The target is a thiamine-binding protein domain-containing protein from an Acidimicrobiia bacterium.

Target sequence: MGIVHIEFFVEPFSEGSPGPHVEAAIAAFEDLGIATDVGPFATTAAGEPERLAQAVAVMIRDATQAGATRIALRLERPGLEPPDAPARAGDE

Starting antibody Fv, numbered sequentially along each chain: VH: QVQLLQSGAELVRPGASVTLSCKASGYTFTSGIIHWVKQTPVRGLDWIGAFIPLADSAASNQKVKGRAILTADKSSSTAYMELRSLTSEDSAVYYCTRFDHIEYDWVWGTGTTVTVSS VL: DVLMTQTPLSLPVSLGGQASISCRSSQSLSHKYRKNRLEWYLQKPGQSPKLLIYKASNRASGVPDRFSGSGSGTDFTLKISRVETEDLGVYYCFQDLQIPLTFGGGTKLEIK

Computed backbone of the complex, before any changes:
Amino acid sequence: MGIVHIEFFVEPFSEGSPGPHVEAAIAAFEDLGIATDVGPFATTAAGEPERLAQAVAVMIRDATQAGATRIALRLERPGLEPPDAPARAGDE
Amino acid sequence: QVQLLQSGAELVRPGASVTLSCKASGYTFTSGIIHWVKQTPVRGLDWIGAFIPLADSAASNQKVKGRAILTADKSSSTAYMELRSLTSEDSAVYYCTRFDHIEYDWVWGTGTTVTVSS
Amino acid sequence: DVLMTQTPLSLPVSLGGQASISCRSSQSLSHKYRKNRLEWYLQKPGQSPKLLIYKASNRASGVPDRFSGSGSGTDFTLKISRVETEDLGVYYCFQDLQIPLTFGGGTKLEIK
């Protein structure tokens, strides 16, 4: 059991306040007690894998219902590099 | 160490186009957003737009919509900004910059000076 | 667009003195899940901007405690106690609540 970080982007991106699809995605995490750091494009959160999985399932359902056309996400364990991890961009 | 290395100075004529590059190193290119910012002495800092490598998508300021095209090449970890239909108002220093949500810090590129003159 | 208005445009100070810079936004920089989305930057001559304060009041890593940010909603203040030569340059406020992202016009901190 360990903390996982998630970063997600919900399209379309729109000027002004976030649209209902973006709000639905954020609410999927916040309504489960998972605090989010919300930027204009990306939202990040952290939590136990089981709780993040539940939030992602709700996000998929609710954000798509509210008009999301694309959801991109990445999950990562911070500070742990697997023994066979591929080289990062720019590494030699 | 995270770095953003930008292409060299450009001297261009009005009406032409220019493409600026921003090569990222020291992190996984898809783990963030590349923003582009314009700076002039008179107006200071202006946000031009952002490219999101993970989503392969971009957003830009309506003030430059249709003239600023933001792209990237993930295989070379390089972001690009093409500016079209240049005028003297486009003479500026252009920065790429990346925010690291874990460290809560910005990494700024080295800057590219564009001079538009006839 | 969210208009960011900084005052003053130029701020002469004595070394060791105090400085106060105001930033006002045309709309609240807080929304349901995004509170006080206001940052302060310092740009020294010949350098890129450096983050000083995020979310209105949090100091970025390595920023001395003589820098403090305050405010909420539409009114924000950056205060600098015991001004040093390293503090001279142009200060910008910046909002990342709404697209397009927007900066204030800048405040030049300079020696009297």
């Amino acid at each position: 059991m360990g903390i996982v970080h998630i970063e997600f982007f919900v399209e379309p991106f729109s000027e002004g306040s976030p649209g209902p699809h973006v709000e639905a995605a954020i609410a999927a995490f916040e309504d489960l007690g998972i605090a989010t750091d919300v930027g204009p494009f990306a939202t990040t959160a952290a939590g136990e894998p089981e709780r993040l999985a539940q939030a992602v399932a709700v996000m998929i359902r609710d954000a798509t219902q509210a008009g999301a056309t694309r959801i991109a996400l990445r999950l990562e364990r911070p500070g742990l590099e697997p023994p066979d991890a591929p080289a990062r961009a720019g590494d030699e | 160490q995270v770095q953003l290395l930008q292409s060299g100075a450009e001297l261009v004529r009005p009406g032409a186009s220019v493409t600026l590059s921003c090569k990222a190193s020291g992190y996984t290119f898809t783990s963030g957003i590349i923003h582009w910012v314009k700076q002039t002495p008179v107006r200071g800092l202006d946000w031009i737009g952002a490219f999101i490598p993970l989503a392969d998508s971009a957003a830009s300021n309506q003030k430059v919509k249709g003239r600023a095209i933001l792209t990237a090449d993930k295989s070379s970890s390089t972001a690009y900004m093409e500016l079209r239909s240049l005028t003297s108002e486009d003479s500026a220093v252009y920065y790429c910059t990346r925010f690291d949500h874990i460290e809560y810090d910005w990494v700024w590129g080295t800057g590219t000076t564009v001079t538009v003159s006839s | 667009d969210v208009l960011m208005t900084q005052t003053p445009l130029s701020l002469p100070v004595s070394l060791g003195g105090q400085a106060s810079i105001s930033c006002r936004s045309s709309q609240s920089l807080s929304h349901k899940y995004r509170k006080n989305r206001l940052e302060w930057y310092l740009q020294k001559p010949g350098q890129s901007p450096k983050l000083l304060i995020y979310k209105a009041s949090n100091r970025a890593s390595g920023v001395p405690d003589r820098f403090s940010g305050s405010g909420s909603g539409t009114d924000f203040t950056l205060k600098i106690s015991r001004v040093e030569t390293e503090d001279l340059g142009v200060y910008y406020c910046f909002q990342d609540l709404q697209i397009p992202l927007t900066f204030g016009g800048g405040t030049k901190l300079e020696i009297k």

All structures and binding outcomes here are computed predictions, and none comes from an experiment.

## Step 1: VH I102F

What does I102F do in CDR-H3? The modelled interaction gets stronger, and the mutation is kept. VH Ile102 has no consistent contact with the target, whereas phenylalanine rests against target His5. The longer, flat side chain probably reaches a strand surface that isoleucine misses.

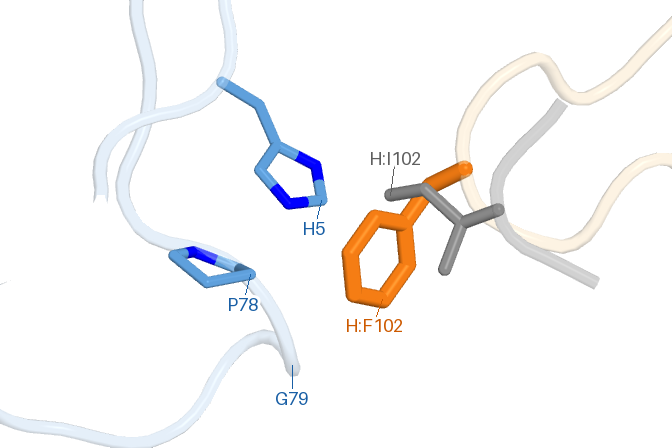
VH I102F with target His5, Pro78 and Gly79; the old side chain is gray, the new one orange and the target blue. Throughout, dashed lines are the polar contacts of just the one model drawn; the description keeps to bonds found in a majority of the models.

## Step 2: VL I99P

How does I99P fare in CDR-L3? This variant is expected to be a weaker binder than the best design so far, and is dropped. VL Ile99 touches target Glu15, Pro40 and Phe41, and its backbone hydrogen-bonds to that of Gly16. Proline keeps only the Pro40 and Phe41 contacts. Its ring restricts the backbone and leaves no amide hydrogen, which may explain the lost bond. New CDR-H3 contacts with target Glu76 and Asp37 do not compensate.

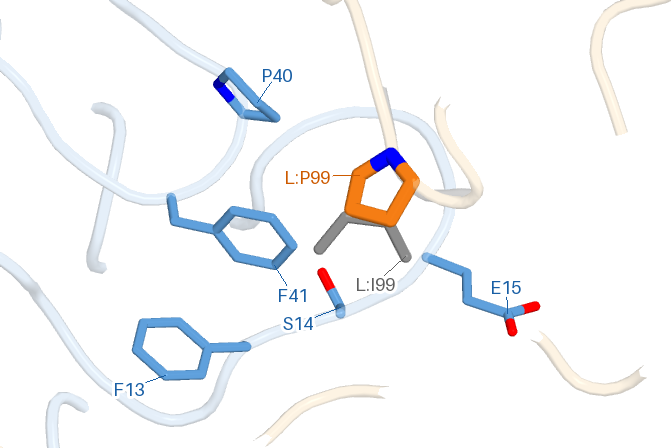
VL I99P with target Phe13, Ser14, Glu15, Pro40 and Phe41.

## Step 3: VH A59Y

What happens with A59Y in CDR-H2? The modelled interaction strengthens, so tyrosine is carried forward. VH Ala59 meets only target Phe41, while tyrosine also reaches Phe13. A ring plausibly covers this aromatic patch better than a methyl group can.

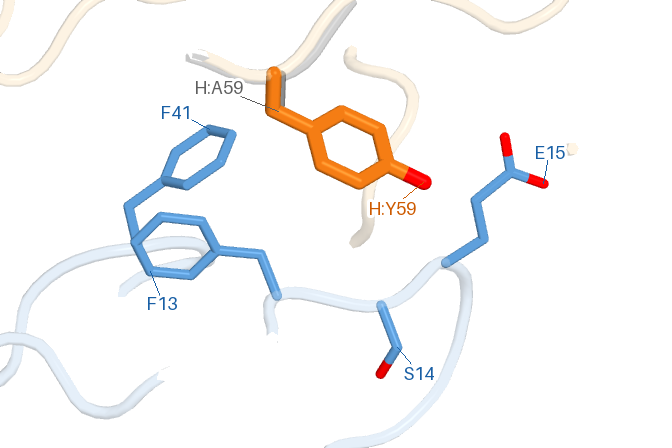
VH A59Y with target Phe13, Ser14, Glu15 and Phe41.

## Step 4: VL L97N

Does L97N in CDR-L3 change the prediction? Yes, the result is expected to be a stronger binder and becomes the best design so far. Leucine and asparagine both merely graze target Pro40.

Elsewhere, VH Phe102 gains contact with target Arg74, and VL Arg34 touches target Gly39 and hydrogen-bonds to the Gly16 backbone. VL Tyr33 loses target Glu30, and VL Asp96 eases away from target Pro40. The effect may be indirect, and these shifts do not clearly explain it.

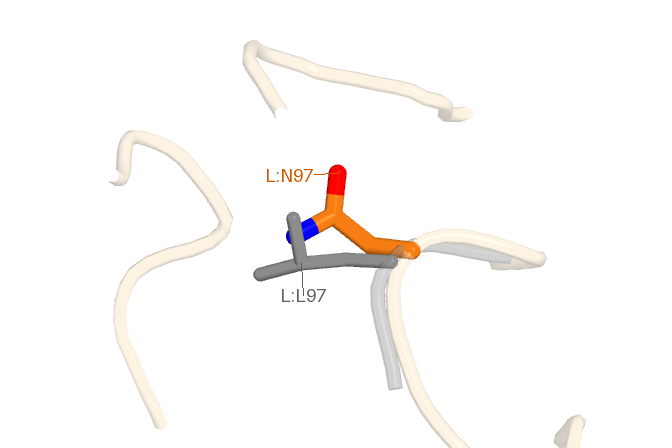
VL L97N, with no target residue near enough to draw.

## Step 5: VH I52N

What follows from I52N in CDR-H2? The modelled interaction gets much weaker, and isoleucine stays. VH Ile52 lies against target Phe9, Phe13 and Phe41, but asparagine reaches only Phe9. A polar amide is probably a poor match for these hydrophobic rings.

VL Ile99 also loses its contact with target Ser14 and its bond to Gly16. Target Arg74 trades contact with VH Phe102 for packing and a hydrogen bond with VH Ser31.

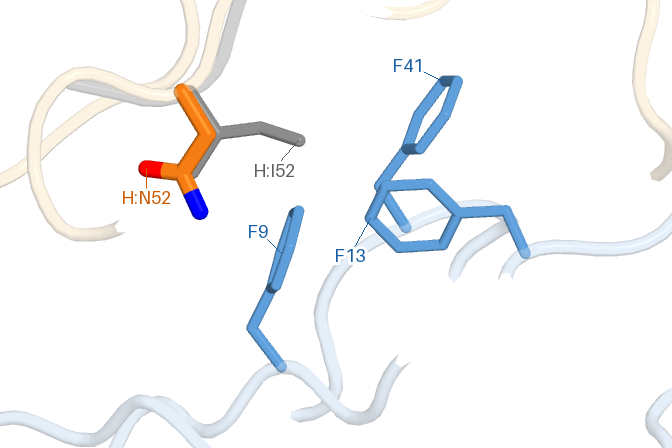
VH I52N with target Phe9, Phe13 and Phe41.

## Step 6: VH Y104H

Does Y104H in CDR-H3 matter? Predicted binding is about the same, so the mutation is left out. Neither ring makes steady contact with the target. VH Phe102 loses target Arg74 at no evident cost, suggesting that this contact is dispensable.

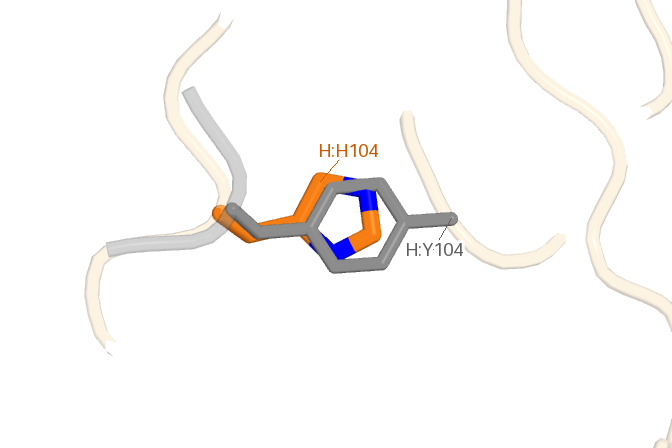
VH Y104H, with no target residue within drawing range.

## Step 7: VL D96E

What does D96E bring to CDR-L3? The modelled interaction holds level, and aspartate remains. Glutamate carries the same charge on a longer side chain, yet like aspartate it only brushes target Pro40.

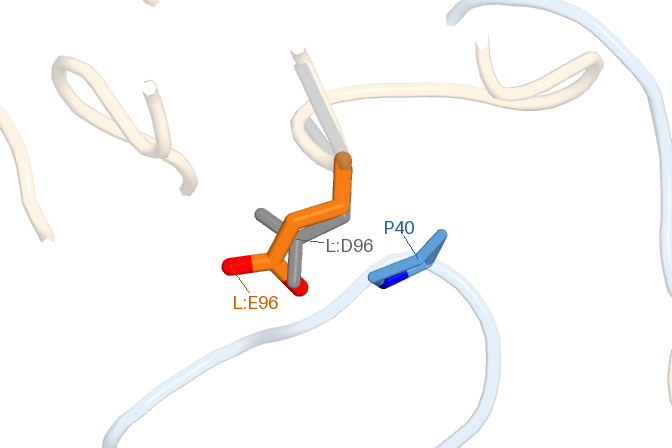
VL D96E with target Pro40.

## Step 8: VL R34E

How does the charge reversal R34E fare in CDR-L1? Expected binding hardly moves, and the mutation is not adopted. VL Arg34 lies against target Pro18, Val38 and Gly39 and hydrogen-bonds to the Gly16 and Gly39 backbones. Glutamate instead touches Val38 and bonds to its backbone, while placing a negative charge near target Asp37. The contacts do not explain why this costs so little.

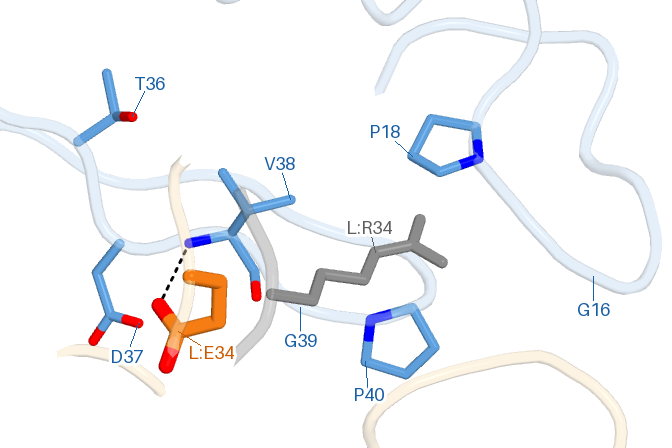
VL R34E with target Gly16, Pro18 and Thr36 through Pro40.

## Step 9: VL L101I

What is the effect of L101I in CDR-L3? Predicted strength is essentially unchanged, and leucine is retained. VL Leu101 rests on target Pro40, whereas isoleucine, branched nearer the backbone, makes no lasting contact. That packing appears to contribute little.

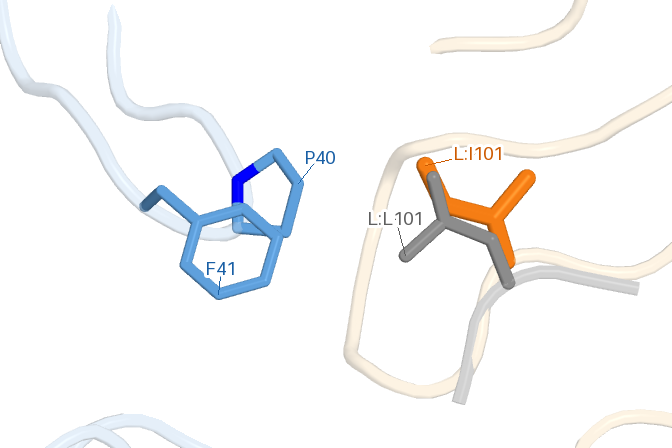
VL L101I with target Pro40 and Phe41.

## Step 10: VL R34Y

What about R34Y in CDR-L1? The modelled interaction is comparable, so arginine stays. Tyrosine keeps the packing on target Pro18 and Val38 but gives up the bonds to Gly16 and Gly39, while VL Arg37 gains one to the target Val38 backbone. Together with step 8, this suggests that position 34 needs neither a positive charge nor arginine's particular bonds.

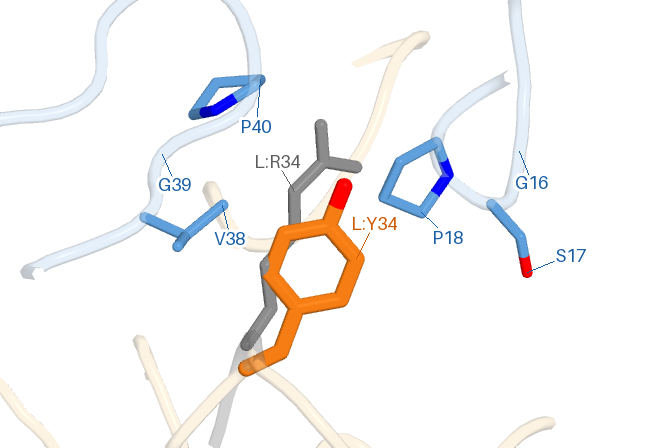
VL R34Y with target Gly16 through Pro18 and Val38 through Pro40.

## Step 11: VH A50V

How does A50V play out in CDR-H2? The variant is expected to bind about as well and is set aside. Alanine and valine both touch target Phe41, so the extra bulk seems to fit without finding a new partner. A backbone hydrogen bond appears between VH Ser31 and target Arg74, with no clear benefit.

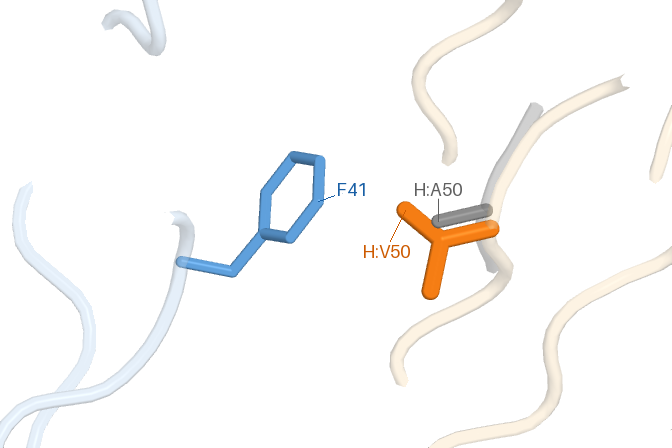
VH A50V with target Phe41.

## Step 12: VL Y33F

Does Y33F in CDR-L1 make a difference? Predicted binding stays similar, and tyrosine remains. Both rings lie against target Glu23, Ile26 and Val38, so the hydroxyl looks unnecessary. Meanwhile, VL Arg34 picks up target Pro40, and VH Phe102 loses target Arg74.

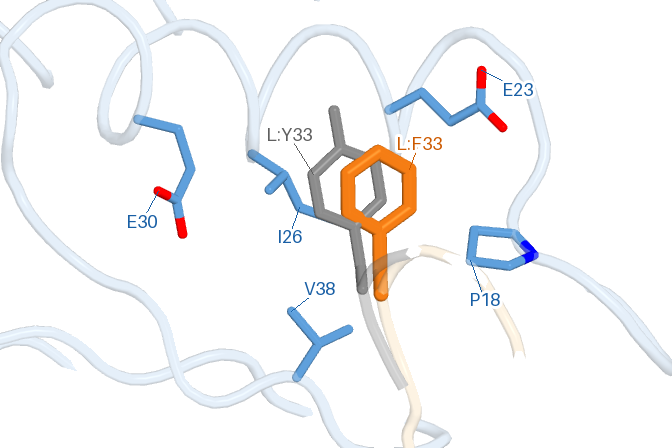
VL Y33F with target Pro18, Glu23, Ile26, Glu30 and Val38.

## Step 13: VL P100G

What comes of P100G in CDR-L3? The modelled interaction is much as before, so glycine is not kept. VL Pro100 presses on target Glu15, which glycine scarcely reaches. VL Arg34 loses its hold on target Gly16 and Gly39. However, VH Tyr59 gains target Ser14 and a bond to the Glu15 backbone, and VL Tyr33 regains target Glu30. These changes may cancel out.

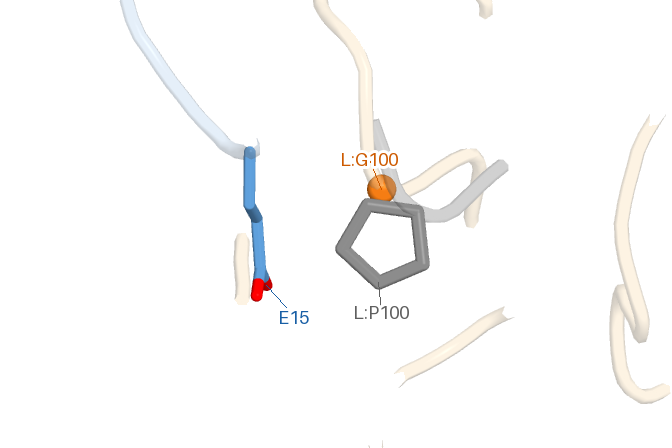
VL P100G with target Glu15.

## Step 14: VH Y59H

How does Y59H compare in CDR-H2? Expected strength is roughly equal, and tyrosine stays. Histidine keeps target Phe41 but loses Phe13. Also lost are the contacts of VH Ile52, VH Phe102 and VL Ile99 with target Phe41, Arg74 and Ser14, respectively. The gain in step 3 may therefore owe more to having a ring beside Phe41 than to reaching Phe13.

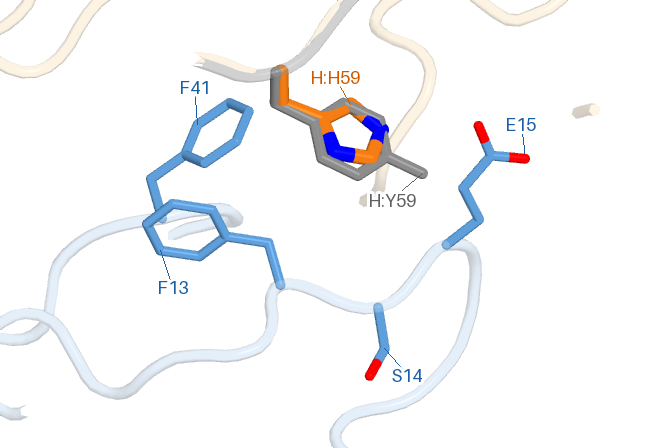
VH Y59H with target Phe13, Ser14, Glu15 and Phe41.

## Step 15: VH S31Q

What does S31Q do in CDR-H1? The modelled interaction shows no real change, and serine is retained. VH Ser31 only skims target Arg74, while the longer glutamine lies against it and hydrogen-bonds to target Glu76. VH Phe102 loses Arg74, and the new contacts bring no net gain.

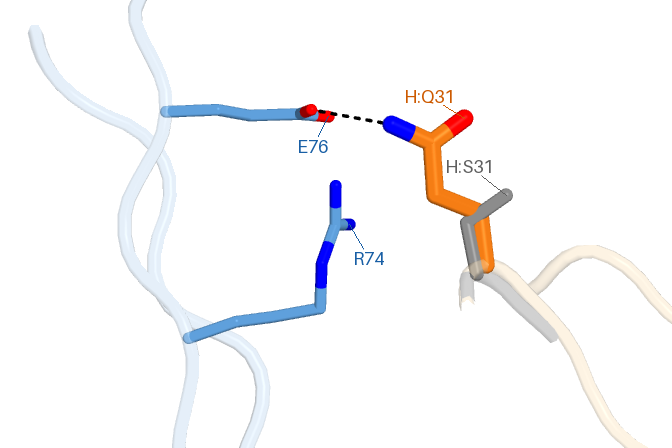
VH S31Q with target Arg74 and Glu76.

## What the predictions favor

The best design overall carries VH I102F, VH A59Y and VL L97N. It is expected to be a much stronger binder than the starting design, and its interface is modelled with confidence.

Final sequence: VH: QVQLLQSGAELVRPGASVTLSCKASGYTFTSGIIHWVKQTPVRGLDWIGAFIPLADSAYSNQKVKGRAILTADKSSSTAYMELRSLTSEDSAVYYCTRFDHFEYDWVWGTGTTVTVSS VL: DVLMTQTPLSLPVSLGGQASISCRSSQSLSHKYRKNRLEWYLQKPGQSPKLLIYKASNRASGVPDRFSGSGSGTDFTLKISRVETEDLGVYYCFQDNQIPLTFGGGTKLEIK

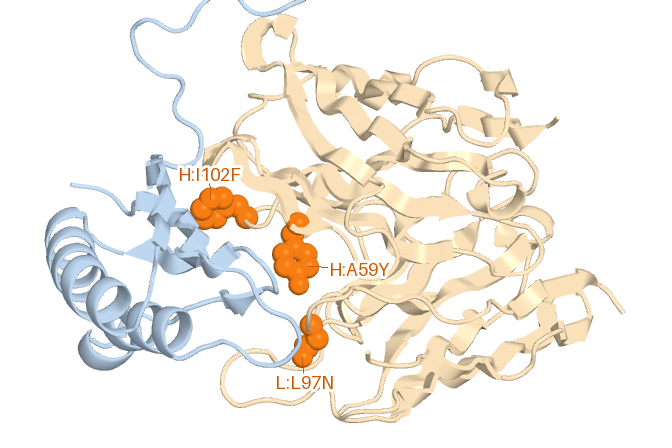
The final complex, with the target pale blue, the binder pale orange and the mutated side chains as orange spheres.

The predictions favor hydrophobic cover for target Phe9, Phe13 and Phe41, with a nonpolar side chain at VH Ile52 and a ring at VH position 59. They also favor phenylalanine at VH position 102, over the target strands around His5 and Thr44. VL Ile99 suits the target loop at Gly16, and asparagine is preferred to leucine at VL position 97 for unclear reasons.

VH Leu54 packs on target Phe9 and Ala72 through Arg74, and VL Arg37 and Lys55 form salt bridges with target Asp37, though no step tests these positions. VL positions 33, 34, 96, 100 and 101 and VH positions 31, 50 and 104 tolerate the mutations tried without improving. The changes to avoid are a polar amide at VH position 52 and proline at VL position 99.